# Side-chain replacements in a minibinder against a polymer-forming cytoskeletal protein

The target was a polymer-forming cytoskeletal protein from Spirochaetales.

Target sequence: MTIHEDFSINTIIGPGTNVSGDIESGGFTRVDGNILGDVKAKGRVVIGERARMRSNVSGTYVTVGGVVCGNVLASERLVILATGLVMGDIITRRIQADEGCLIHGKVKVCKNDEAWNKAIAEYRDISGFRESHGREHATAAAFAKNHG

Starting binder sequence: PIDPHKGFTVEEDETFRVASDKEKIVLFYAARWVGPKEAEALAAKINADLKSKGLDPAEGASDAFVAKDDSPEADAEFKKTLKLVFDAMWSHN

Predicted starting complex, target first:
């Protein structure tokens, strides 16, 4: 079996595109357009300089070069480029914030899997930070209600 | 300490808040949204709108790196202001 395990399918939202709705991606996602809705990727997320997002964003490696209003969950690493702006809370295992970027919110850095799992569980219990973009997709308890 | 005017990296267990002077942050938000050449006009519009709604956009300079006031009340007021700023930026688009 010679199939690469890289299922990072390029999901590309180009400049001038407007998306209203949630995106779930099984791989690498590149955003250069405008999104009103959450972005959940199982792989890398790259948010380009022109991107303007009213979004909670999750991925493994997340790079922010544009504007994100919402929470960012980067299970391995978050890089915020000099052009980036995050208005919301951040949970990650490592953050690199380049000179010139702007962050406004709480940052939680988790060194190991135990700290990460605890932080994520707490986030899901109080996911009211979804309201940071002014359109309420769910109440603070909505993510914690995945019990059926 | 973390300086939001300079780059930083954190990879140890840590929780902190990054916050900046509200007046400056509206201009920085605007600059990120429309670019530096148009930022002053958009920022002026946003600040005028905040003032018309009884919100003070230029109060209480804080440490830009680690916010000293992490109370629920301060957080709620910040989020109200942020919502109005972002809504104004979004509708400008």
């Amino acid at each position: 079996m010679t199939i690469h395990e890289d299922f990072s399918i390029n999901t590309i939202i180009g400049p001038g595109t407007n998306v209203s709705g949630d995106i779930e991606s099984g791989g690498f996602t590149r955003v250069d357009g405008n999104i009103l809705g959450d972005v959940k990727a199982k792989g890398r997320v790259v948010i380009g300089e022109r991107a303007r997002m009213r979004s909670n964003v999750s991925g493994t490696y997340v790079t922010v070069g544009g504007v994100v209003c919402g929470n960012v969950l980067a299970s391995e690493r978050l890089v915020i480029l000099a052009t980036g702006l995050v208005m919301g809370d951040i949970i990650t295992r490592r953050i690199q914030a380049d000179e010139g970027c702007l962050i406004h919110g709480k940052v939680k850095v988790c060194k190991n899997d135990e700290a990460w799992n605890k932080a994520i569980a707490e986030y899901r219990d109080i996911s009211g930070f979804r309201e940071s973009h002014g359109r309420e997709h769910a109440t603070a308890a909505a993510f914690a209600k995945n019990h059926g | 300490p973390i300086d939001p005017h300079k780059g930083f990296t954190v990879e140890e267990d840590e929780t902190f808040r990054v916050a900046s002077d509200k007046e400056k942050i509206v201009l920085f938000y605007a600059a990120r949204w429309v670019g530096p050449k148009e930022a002053e006009a958009l920022a002026a519009k946003i600040n005028a709108d905040l003032k018309s709604k009884g919100l003070d956009p230029a109060e209480g300079a804080s440490d830009a790196f680690v916010a000293k006031d992490d109370s629920p009340e301060a957080d709620a007021e910040f989020k109200k202001t942020l919502k109005l700023v972002f809504d104004a930026m979004w509708s400008h688009n």

All structures and binding outcomes described here were computed, and none was measured.

## Round 1: K22L

Lys22, in the binder's first helix, had no stable contact with the target. Replacing it with leucine gave a design far superior by the score, which became the parent, the design on which further replacements were made.

Leu22 only grazed target His104, but binder Ile25 and Val85 now met target Met87, and binder Asp70 paired with target Lys106. The benefit was probably indirect, perhaps through better seating of the helices.

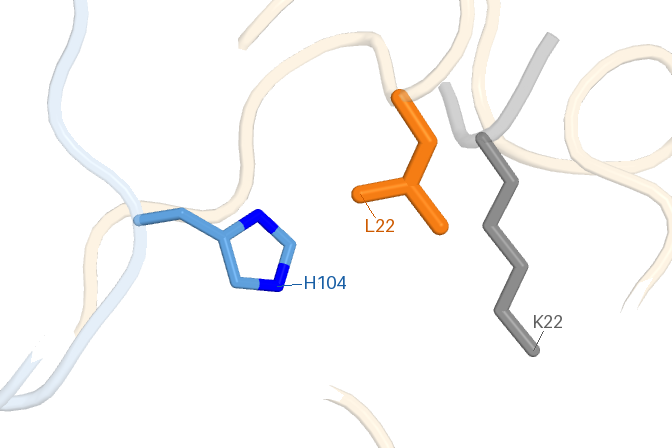
K22L beside target His104, with the old side chain in gray, the new one in orange and the target in blue. In every panel, a dashed line is a polar contact in that particular model; the text counts only contacts that most of the models share.

## Round 2: F8V, V10S and E11Q

In the binder's first strand, Phe8 lay against target Ala97 and Ile103, and Val10 against Ile95 and Val109; both also made backbone hydrogen bonds. Binder Glu11 formed a salt bridge with target Arg94. By the score, the variant was far inferior, and it was dropped.

Val8 and Ser10 lost the backbone bonds and most of the packing, while Gln11 touched Arg94 without the salt bridge. Smaller side chains probably left the strand poorly anchored, although no replacement was tested alone.

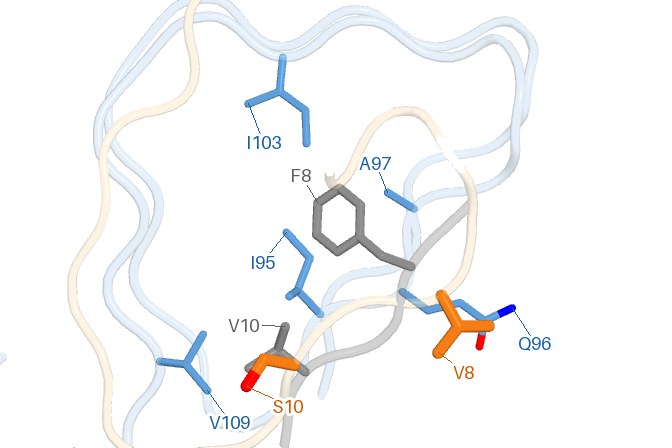
F8V and V10S with target Ile95, Gln96, Ala97, Ile103 and Val109.

## Round 3: F16W, R17A and L82V

In the binder's second strand, Phe16 packed against target Val107 and bonded to its backbone, while Arg17 sat near the like-charged target Lys106. Leu82, in the third helix, touched target Met87. This combination proved far inferior to the parent.

The binder could not be placed reliably, so its new contacts were unknown. Tryptophan may have been too bulky at the strand pairing, but the other replacements could also have been responsible.

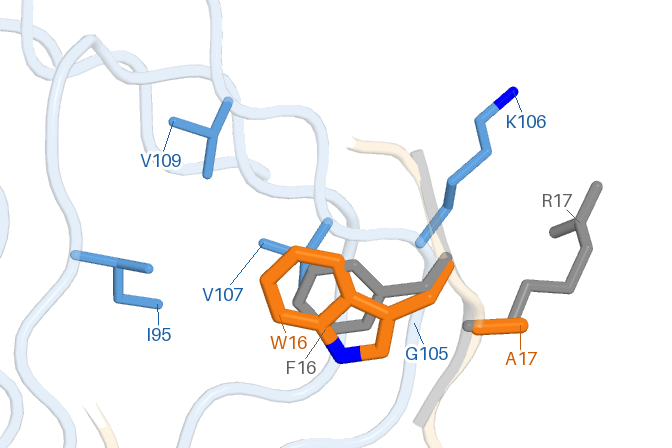
F16W and R17A with target Ile95, Gly105, Lys106, Val107 and Val109.

## Round 4: E14Y

Glu14, in the binder's second strand, shared a backbone hydrogen bond with target Val109. Tyrosine here was inferior by the score and was not kept.

The backbone bond survived, but the links from binder Thr15 to target Lys108 and from binder Asp70 to target Lys106 disappeared, despite some new helix packing. A negative charge may suit this lysine-rich stretch of the target better than an aromatic ring.

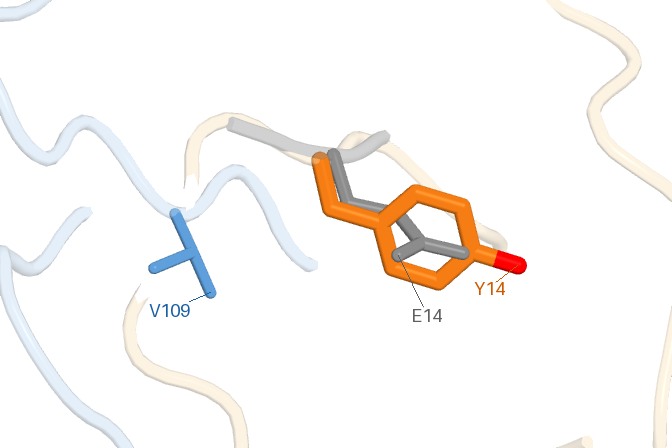
E14Y next to target Val109.

## Round 5: G7V and D13Y

Both positions lay in binder loops: Gly7 brushed target Ala97 to Glu99, and Asp13 hydrogen-bonded to the backbone of target Lys111. The pair was far inferior by the score, so the parent stayed.

The binder shifted, with Tyr13 now against target Ile103 and Val7 skimming Ile95. Binder Phe8 lost its backbone bond to target Ala97. Losing either glycine's flexibility or aspartate's hydrogen bond could have upset the strand alignment.

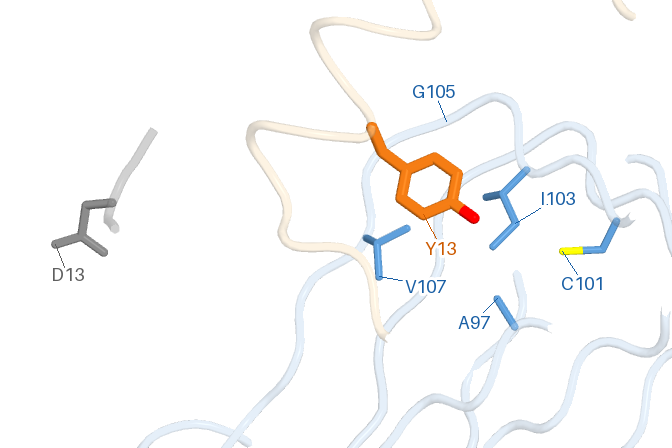
D13Y with target Ala97, Cys101, Ile103, Gly105 and Val107, the parent overlaid on the variant's pose.

## Round 6: T15Y and S20L

Thr15, in the binder's second strand, touched target Lys106 and hydrogen-bonded to Lys108. Ser20, in the following loop, bonded to the backbone of target Ile103. The variant came out far inferior and was set aside.

Tyr15 rested against both lysines and Leu20 against target Leu102 and Ile103, but those hydrogen bonds were gone, as was binder Asp70's salt bridge. Added bulk apparently could not make up for well-placed polar contacts.

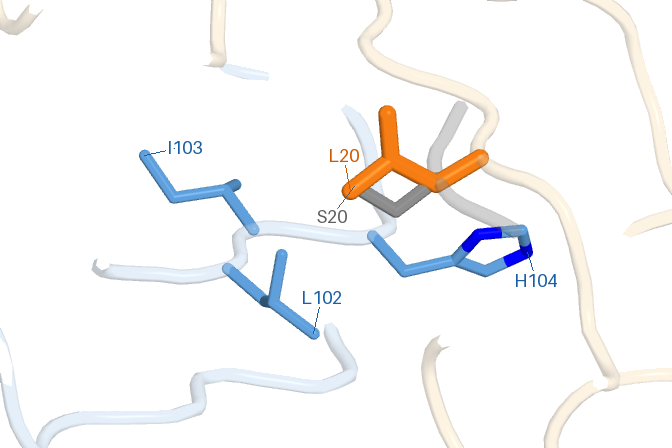
S20L alongside target Leu102, Ile103 and His104.

## Round 7: V18Y

Val18, in the binder's second strand, sat against target Ile103 and paired with the backbone of Gly105. Tyrosine alone made the design far inferior by the score, and valine stayed.

Tyr18 kept both contacts, but nearby binder Ser20 lost its hydrogen bonds to target Ile103 and His104, and the first helix repacked. The large ring probably fitted only by displacing its neighbours, a cost invisible in its own contacts.

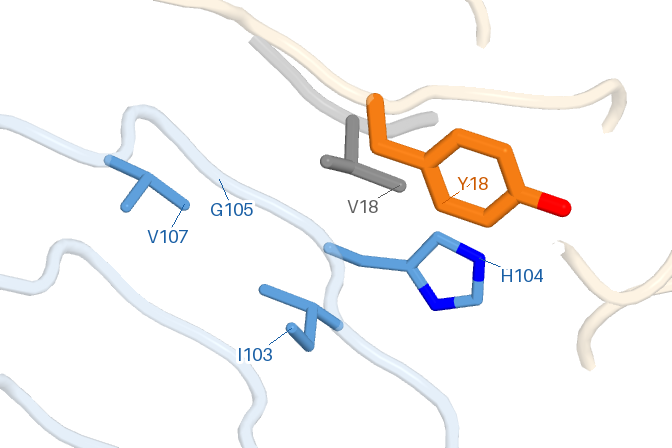
V18Y among target Ile103, His104, Gly105 and Val107.

## Round 8: F8Q, F16L and V85L

On the binder's strands, Phe8 covered target Ala97 and Ile103, and Phe16 covered Val107. Val85, in the third helix, met target Met87. The result was far inferior to the parent.

Neither Gln8 nor Leu85 held a lasting contact, and Leu16 retained only its backbone bond. Binder Val10 also stopped packing against target Ile95. Thinner hydrophobic cover along the strands was a likely cause, though V85L may have contributed.

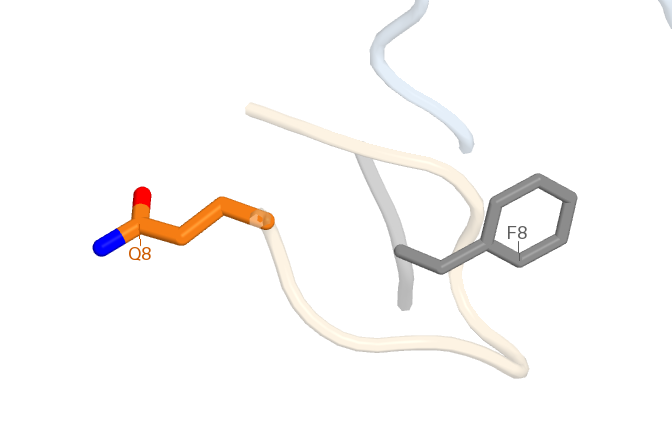
F8Q with the parent overlaid on the variant's pose and no target residue near enough to draw.

## Round 9: F8G, S20N and W33D

Binder Phe8 packed against target Ala97 and Ile103, and binder Ser20 bonded to Ile103 and His104. Trp33, in the first helix, leaned on target Arg52. By the score this set was far inferior, and it was discarded.

Asn20 preserved the hydrogen bonds, and Asp33 gained a salt bridge to Arg52. Gly8 kept its backbone bond but had no side chain to pack, making the missing ring a plausible, unproven cause.

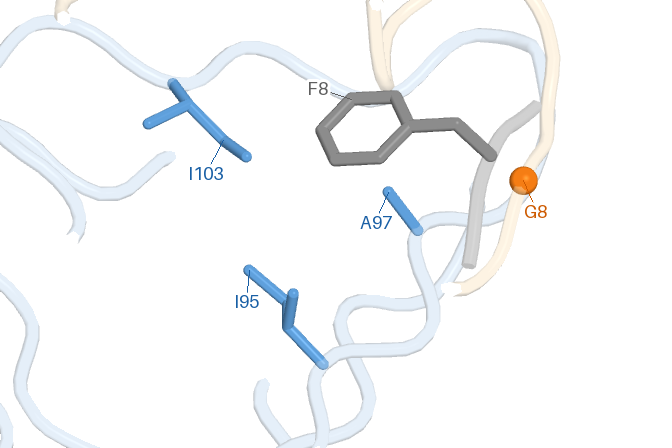
F8G facing target Ile95, Ala97 and Ile103.

## Round 10: F78M and F86T

In the binder's third helix, Phe78 touched target His104 and Gly105, while Phe86 spanned target Arg54, Cys69, Gly70 and Met87. The double replacement was superior by the score and became the parent.

Met78 kept the same partners, Thr86 retained Arg54 and Cys69, and binder Leu82 reached target His104. Slimmer side chains may have let the helix settle more comfortably, but the contacts alone did not explain the gain.

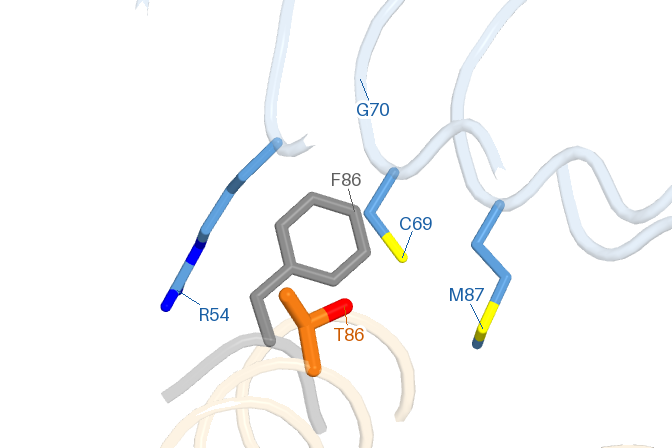
F86T with target Arg54, Cys69, Gly70 and Met87.

## Round 11: F28R, R32I and L82Q

In the binder's first helix, Phe28 lay on target Thr83, Gly84, Leu85 and Leu102, while Arg32 touched target Glu49 and Val67 and bonded to Thr83. Binder Leu82 contacted target Met87, Gly88 and His104. Together the replacements proved superior, and all were carried forward.

Arg28 kept much of the packing and hydrogen-bonded to the target backbone at Ala82, Thr83, Gly84 and Gly100. Ile32 met target Arg50, Gly66 and Val67, and Gln82 bonded to target Asp89 and the His104 backbone. Satisfying these polar groups probably helped, though the credit could not be divided.

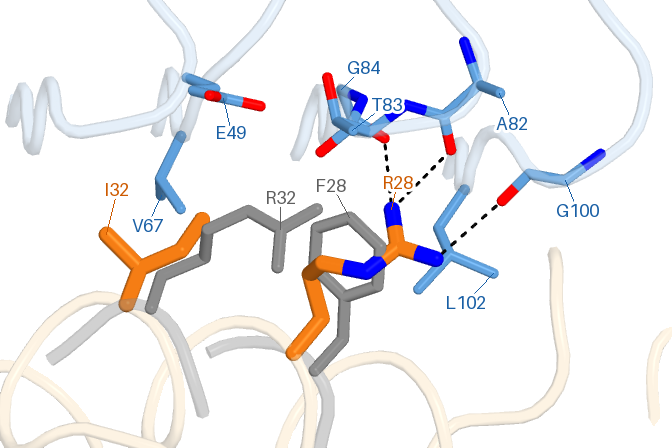
F28R and R32I with target Glu49, Val67, Ala82, Thr83, Gly84, Gly100 and Leu102.

## Round 12: G7L, Q82S and T86F

Binder Gly7 lay lightly against target Ala97 to Glu99. In the third helix, Gln82 bonded to target Asp89 and His104, and Thr86 touched target Arg54 and Cys69. Inferior by the score, this variant was not kept.

Leu7 reached target Gln96 and Phe86 regained Met87, while Ser82 bonded to His104 but no longer to Asp89. Serine may have been too short to span them, although either of the other replacements could have added to the cost.

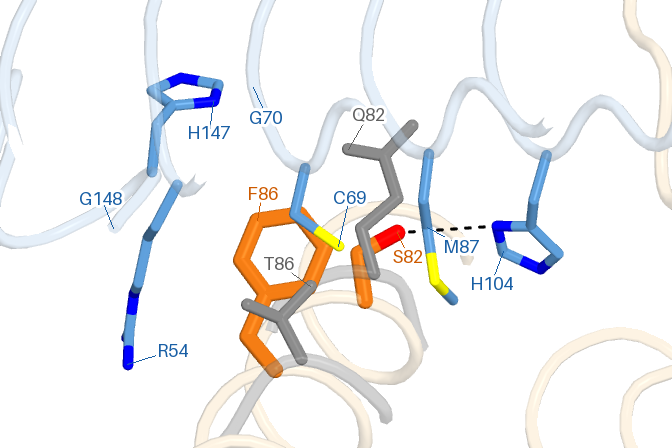
Q82S and T86F with target residues including Arg54, Cys69, Met87 and His104.

## Round 13: T81F

Thr81, in the binder's third helix, rested against target His104. With phenylalanine the design was about level by the score, so the parent stood.

Phe81 touched the same histidine and found no new partner, suggesting room for a ring but little use for one.

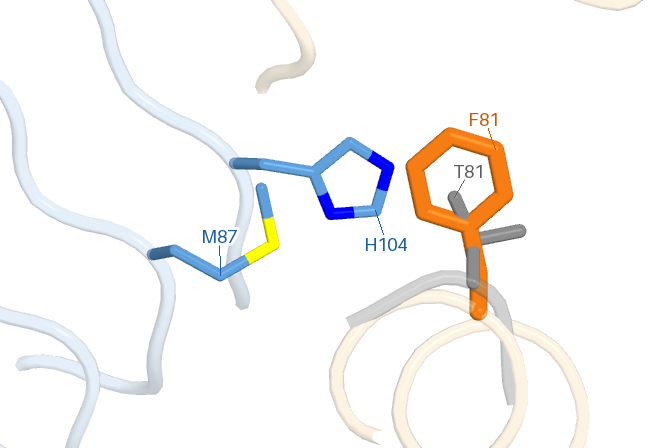
T81F near target Met87 and His104.

## Round 14: I32E

Ile32, in the binder's first helix, contacted target Arg50, Gly66 and Val67. Glutamate left the score essentially unchanged, and isoleucine was retained.

Glu32 lay against target Arg52 and Val67 without forming a salt bridge. The position seemed tolerant, implying that isoleucine's hydrophobicity was not essential to the gain in round 11.

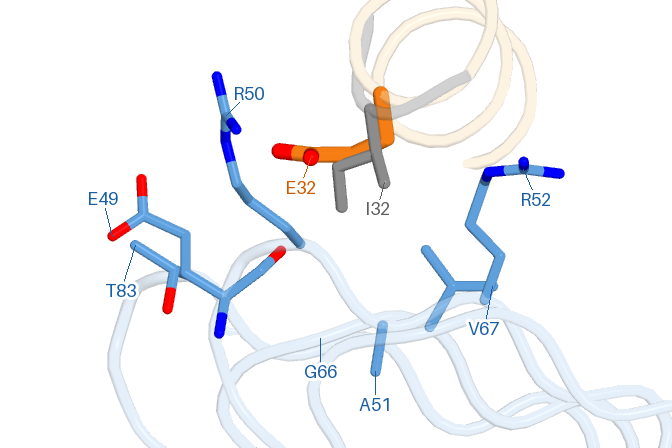
I32E with target residues including Arg50, Arg52, Gly66 and Val67.

## Round 15: E11D and W33A

Binder Glu11 formed a salt bridge from its loop to target Arg94, and binder Trp33 lay against target Arg52. The variant was comparable to the parent and did not displace it.

Asp11 still touched Arg94 but lost the salt bridge, and Ala33 still reached Arg52. Neither the bridge nor the large ring appeared essential, which pointed toward the first-strand replacements as likelier causes in rounds 2 and 9.

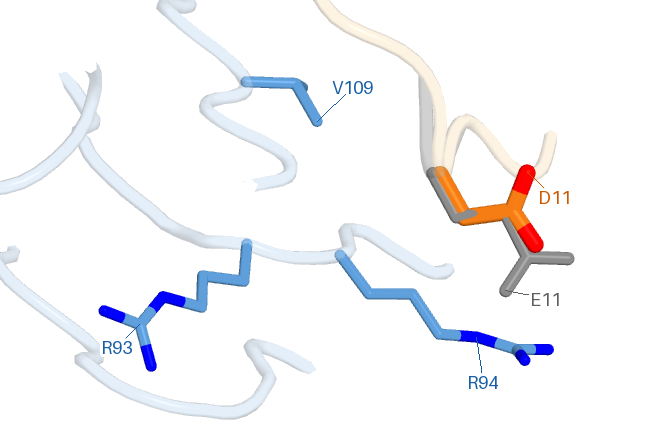
E11D beside target Arg93, Arg94 and Val109.

## Round 16: W90F

Trp90, in the binder's third helix, covered target Arg52, Met53, Arg54 and Cys69. Phenylalanine was roughly equivalent by the score and was not adopted.

Phe90 kept those partners and added target Leu36, so either aromatic ring seemed adequate for this patch.

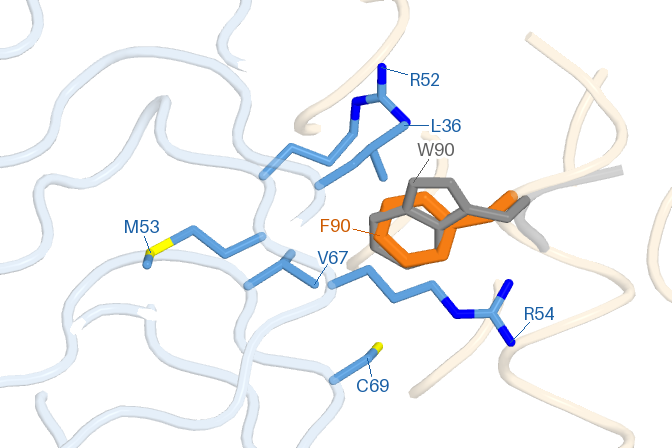
W90F with target Leu36, Arg52, Met53, Arg54, Val67 and Cys69.

## Round 17: Q82R

Binder Gln82 touched target Gly88 and hydrogen-bonded to Asp89 and the His104 backbone. Arginine was neither clearly superior nor inferior, and glutamine stayed.

Arg82 formed a salt bridge with Asp89 and packed against target Met87 and Gly88, but gave up the His104 bond. The gains and the loss may have cancelled.

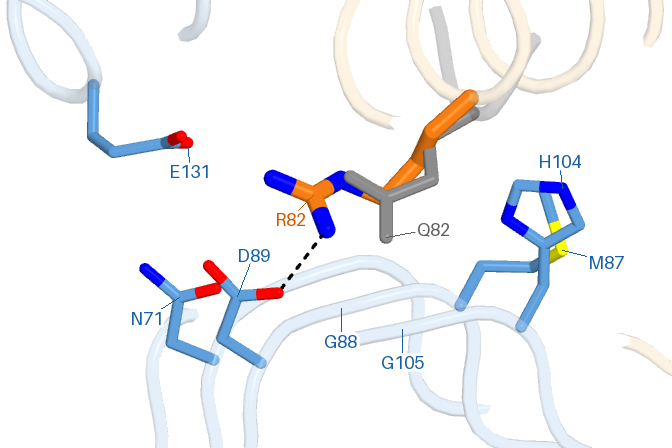
Q82R with target residues including Met87, Gly88, Asp89 and His104.

## Round 18: D13I and V18R

Binder Asp13 bonded from its loop to the backbone of target Lys111, while binder Val18 touched target Ile103 and paired with Gly105. By the score, the variant was far inferior, leaving the parent in place.

No dependable binding pose emerged. Isoleucine could not supply aspartate's side-chain hydrogen bond, and arginine, like tyrosine earlier, may have been too large for position 18.

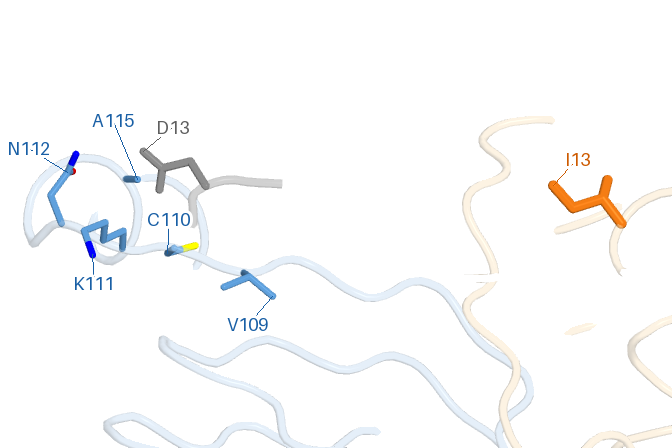
D13I with target Val109, Cys110, Lys111, Asn112 and Ala115, the variant overlaid on the parent's pose.

## The resulting design

The best design was the parent from round 11, carrying K22L, F28R, R32I, F78M, L82Q and F86T. It was far superior to the start by the score, and its interface was predicted with confidence.

Final binder sequence: PIDPHKGFTVEEDETFRVASDLEKIVLRYAAIWVGPKEAEALAAKINADLKSKGLDPAEGASDAFVAKDDSPEADAEMKKTQKLVTDAMWSHN

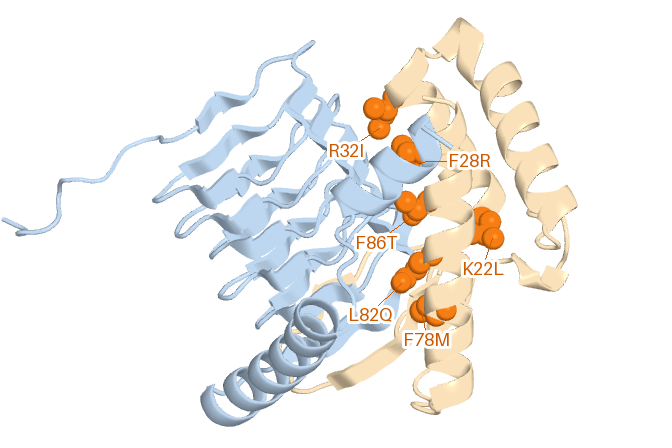
The final complex, with the target in pale blue, the binder in pale orange and side chains that differ from the start as orange spheres.

## What this target wants from a binder

The predictions favored a binder whose strands paired with the target backbone at Ile95 and Ala97 and along Gly105 to Val109, while covering the neighbouring hydrophobic side chains. That meant phenylalanine at binder positions 8 and 16 and compact valine at 10 and 18, supported by acidic Asp13 and Glu14 and small, polar Thr15 and Ser20. Of these, only positions 14 and 18 were changed alone, so the other preferences rested on combined replacements.

On the binder's helices, leucine in place of lysine at 22 gave the clearest predicted gain. Favored in combination were arginine at 28 to hydrogen-bond to the target's loop backbone, methionine at 78, threonine at 86, and a long polar side chain at 82 to reach target Asp89. Binder positions 11, 32, 33 and 81 allowed some variety, and 90 accepted either aromatic residue tried.

The predictions argued against stripping hydrophobic side chains from the strands, crowding position 18, and trading the polar residues in and around the second strand for bulky hydrophobic or aromatic ones.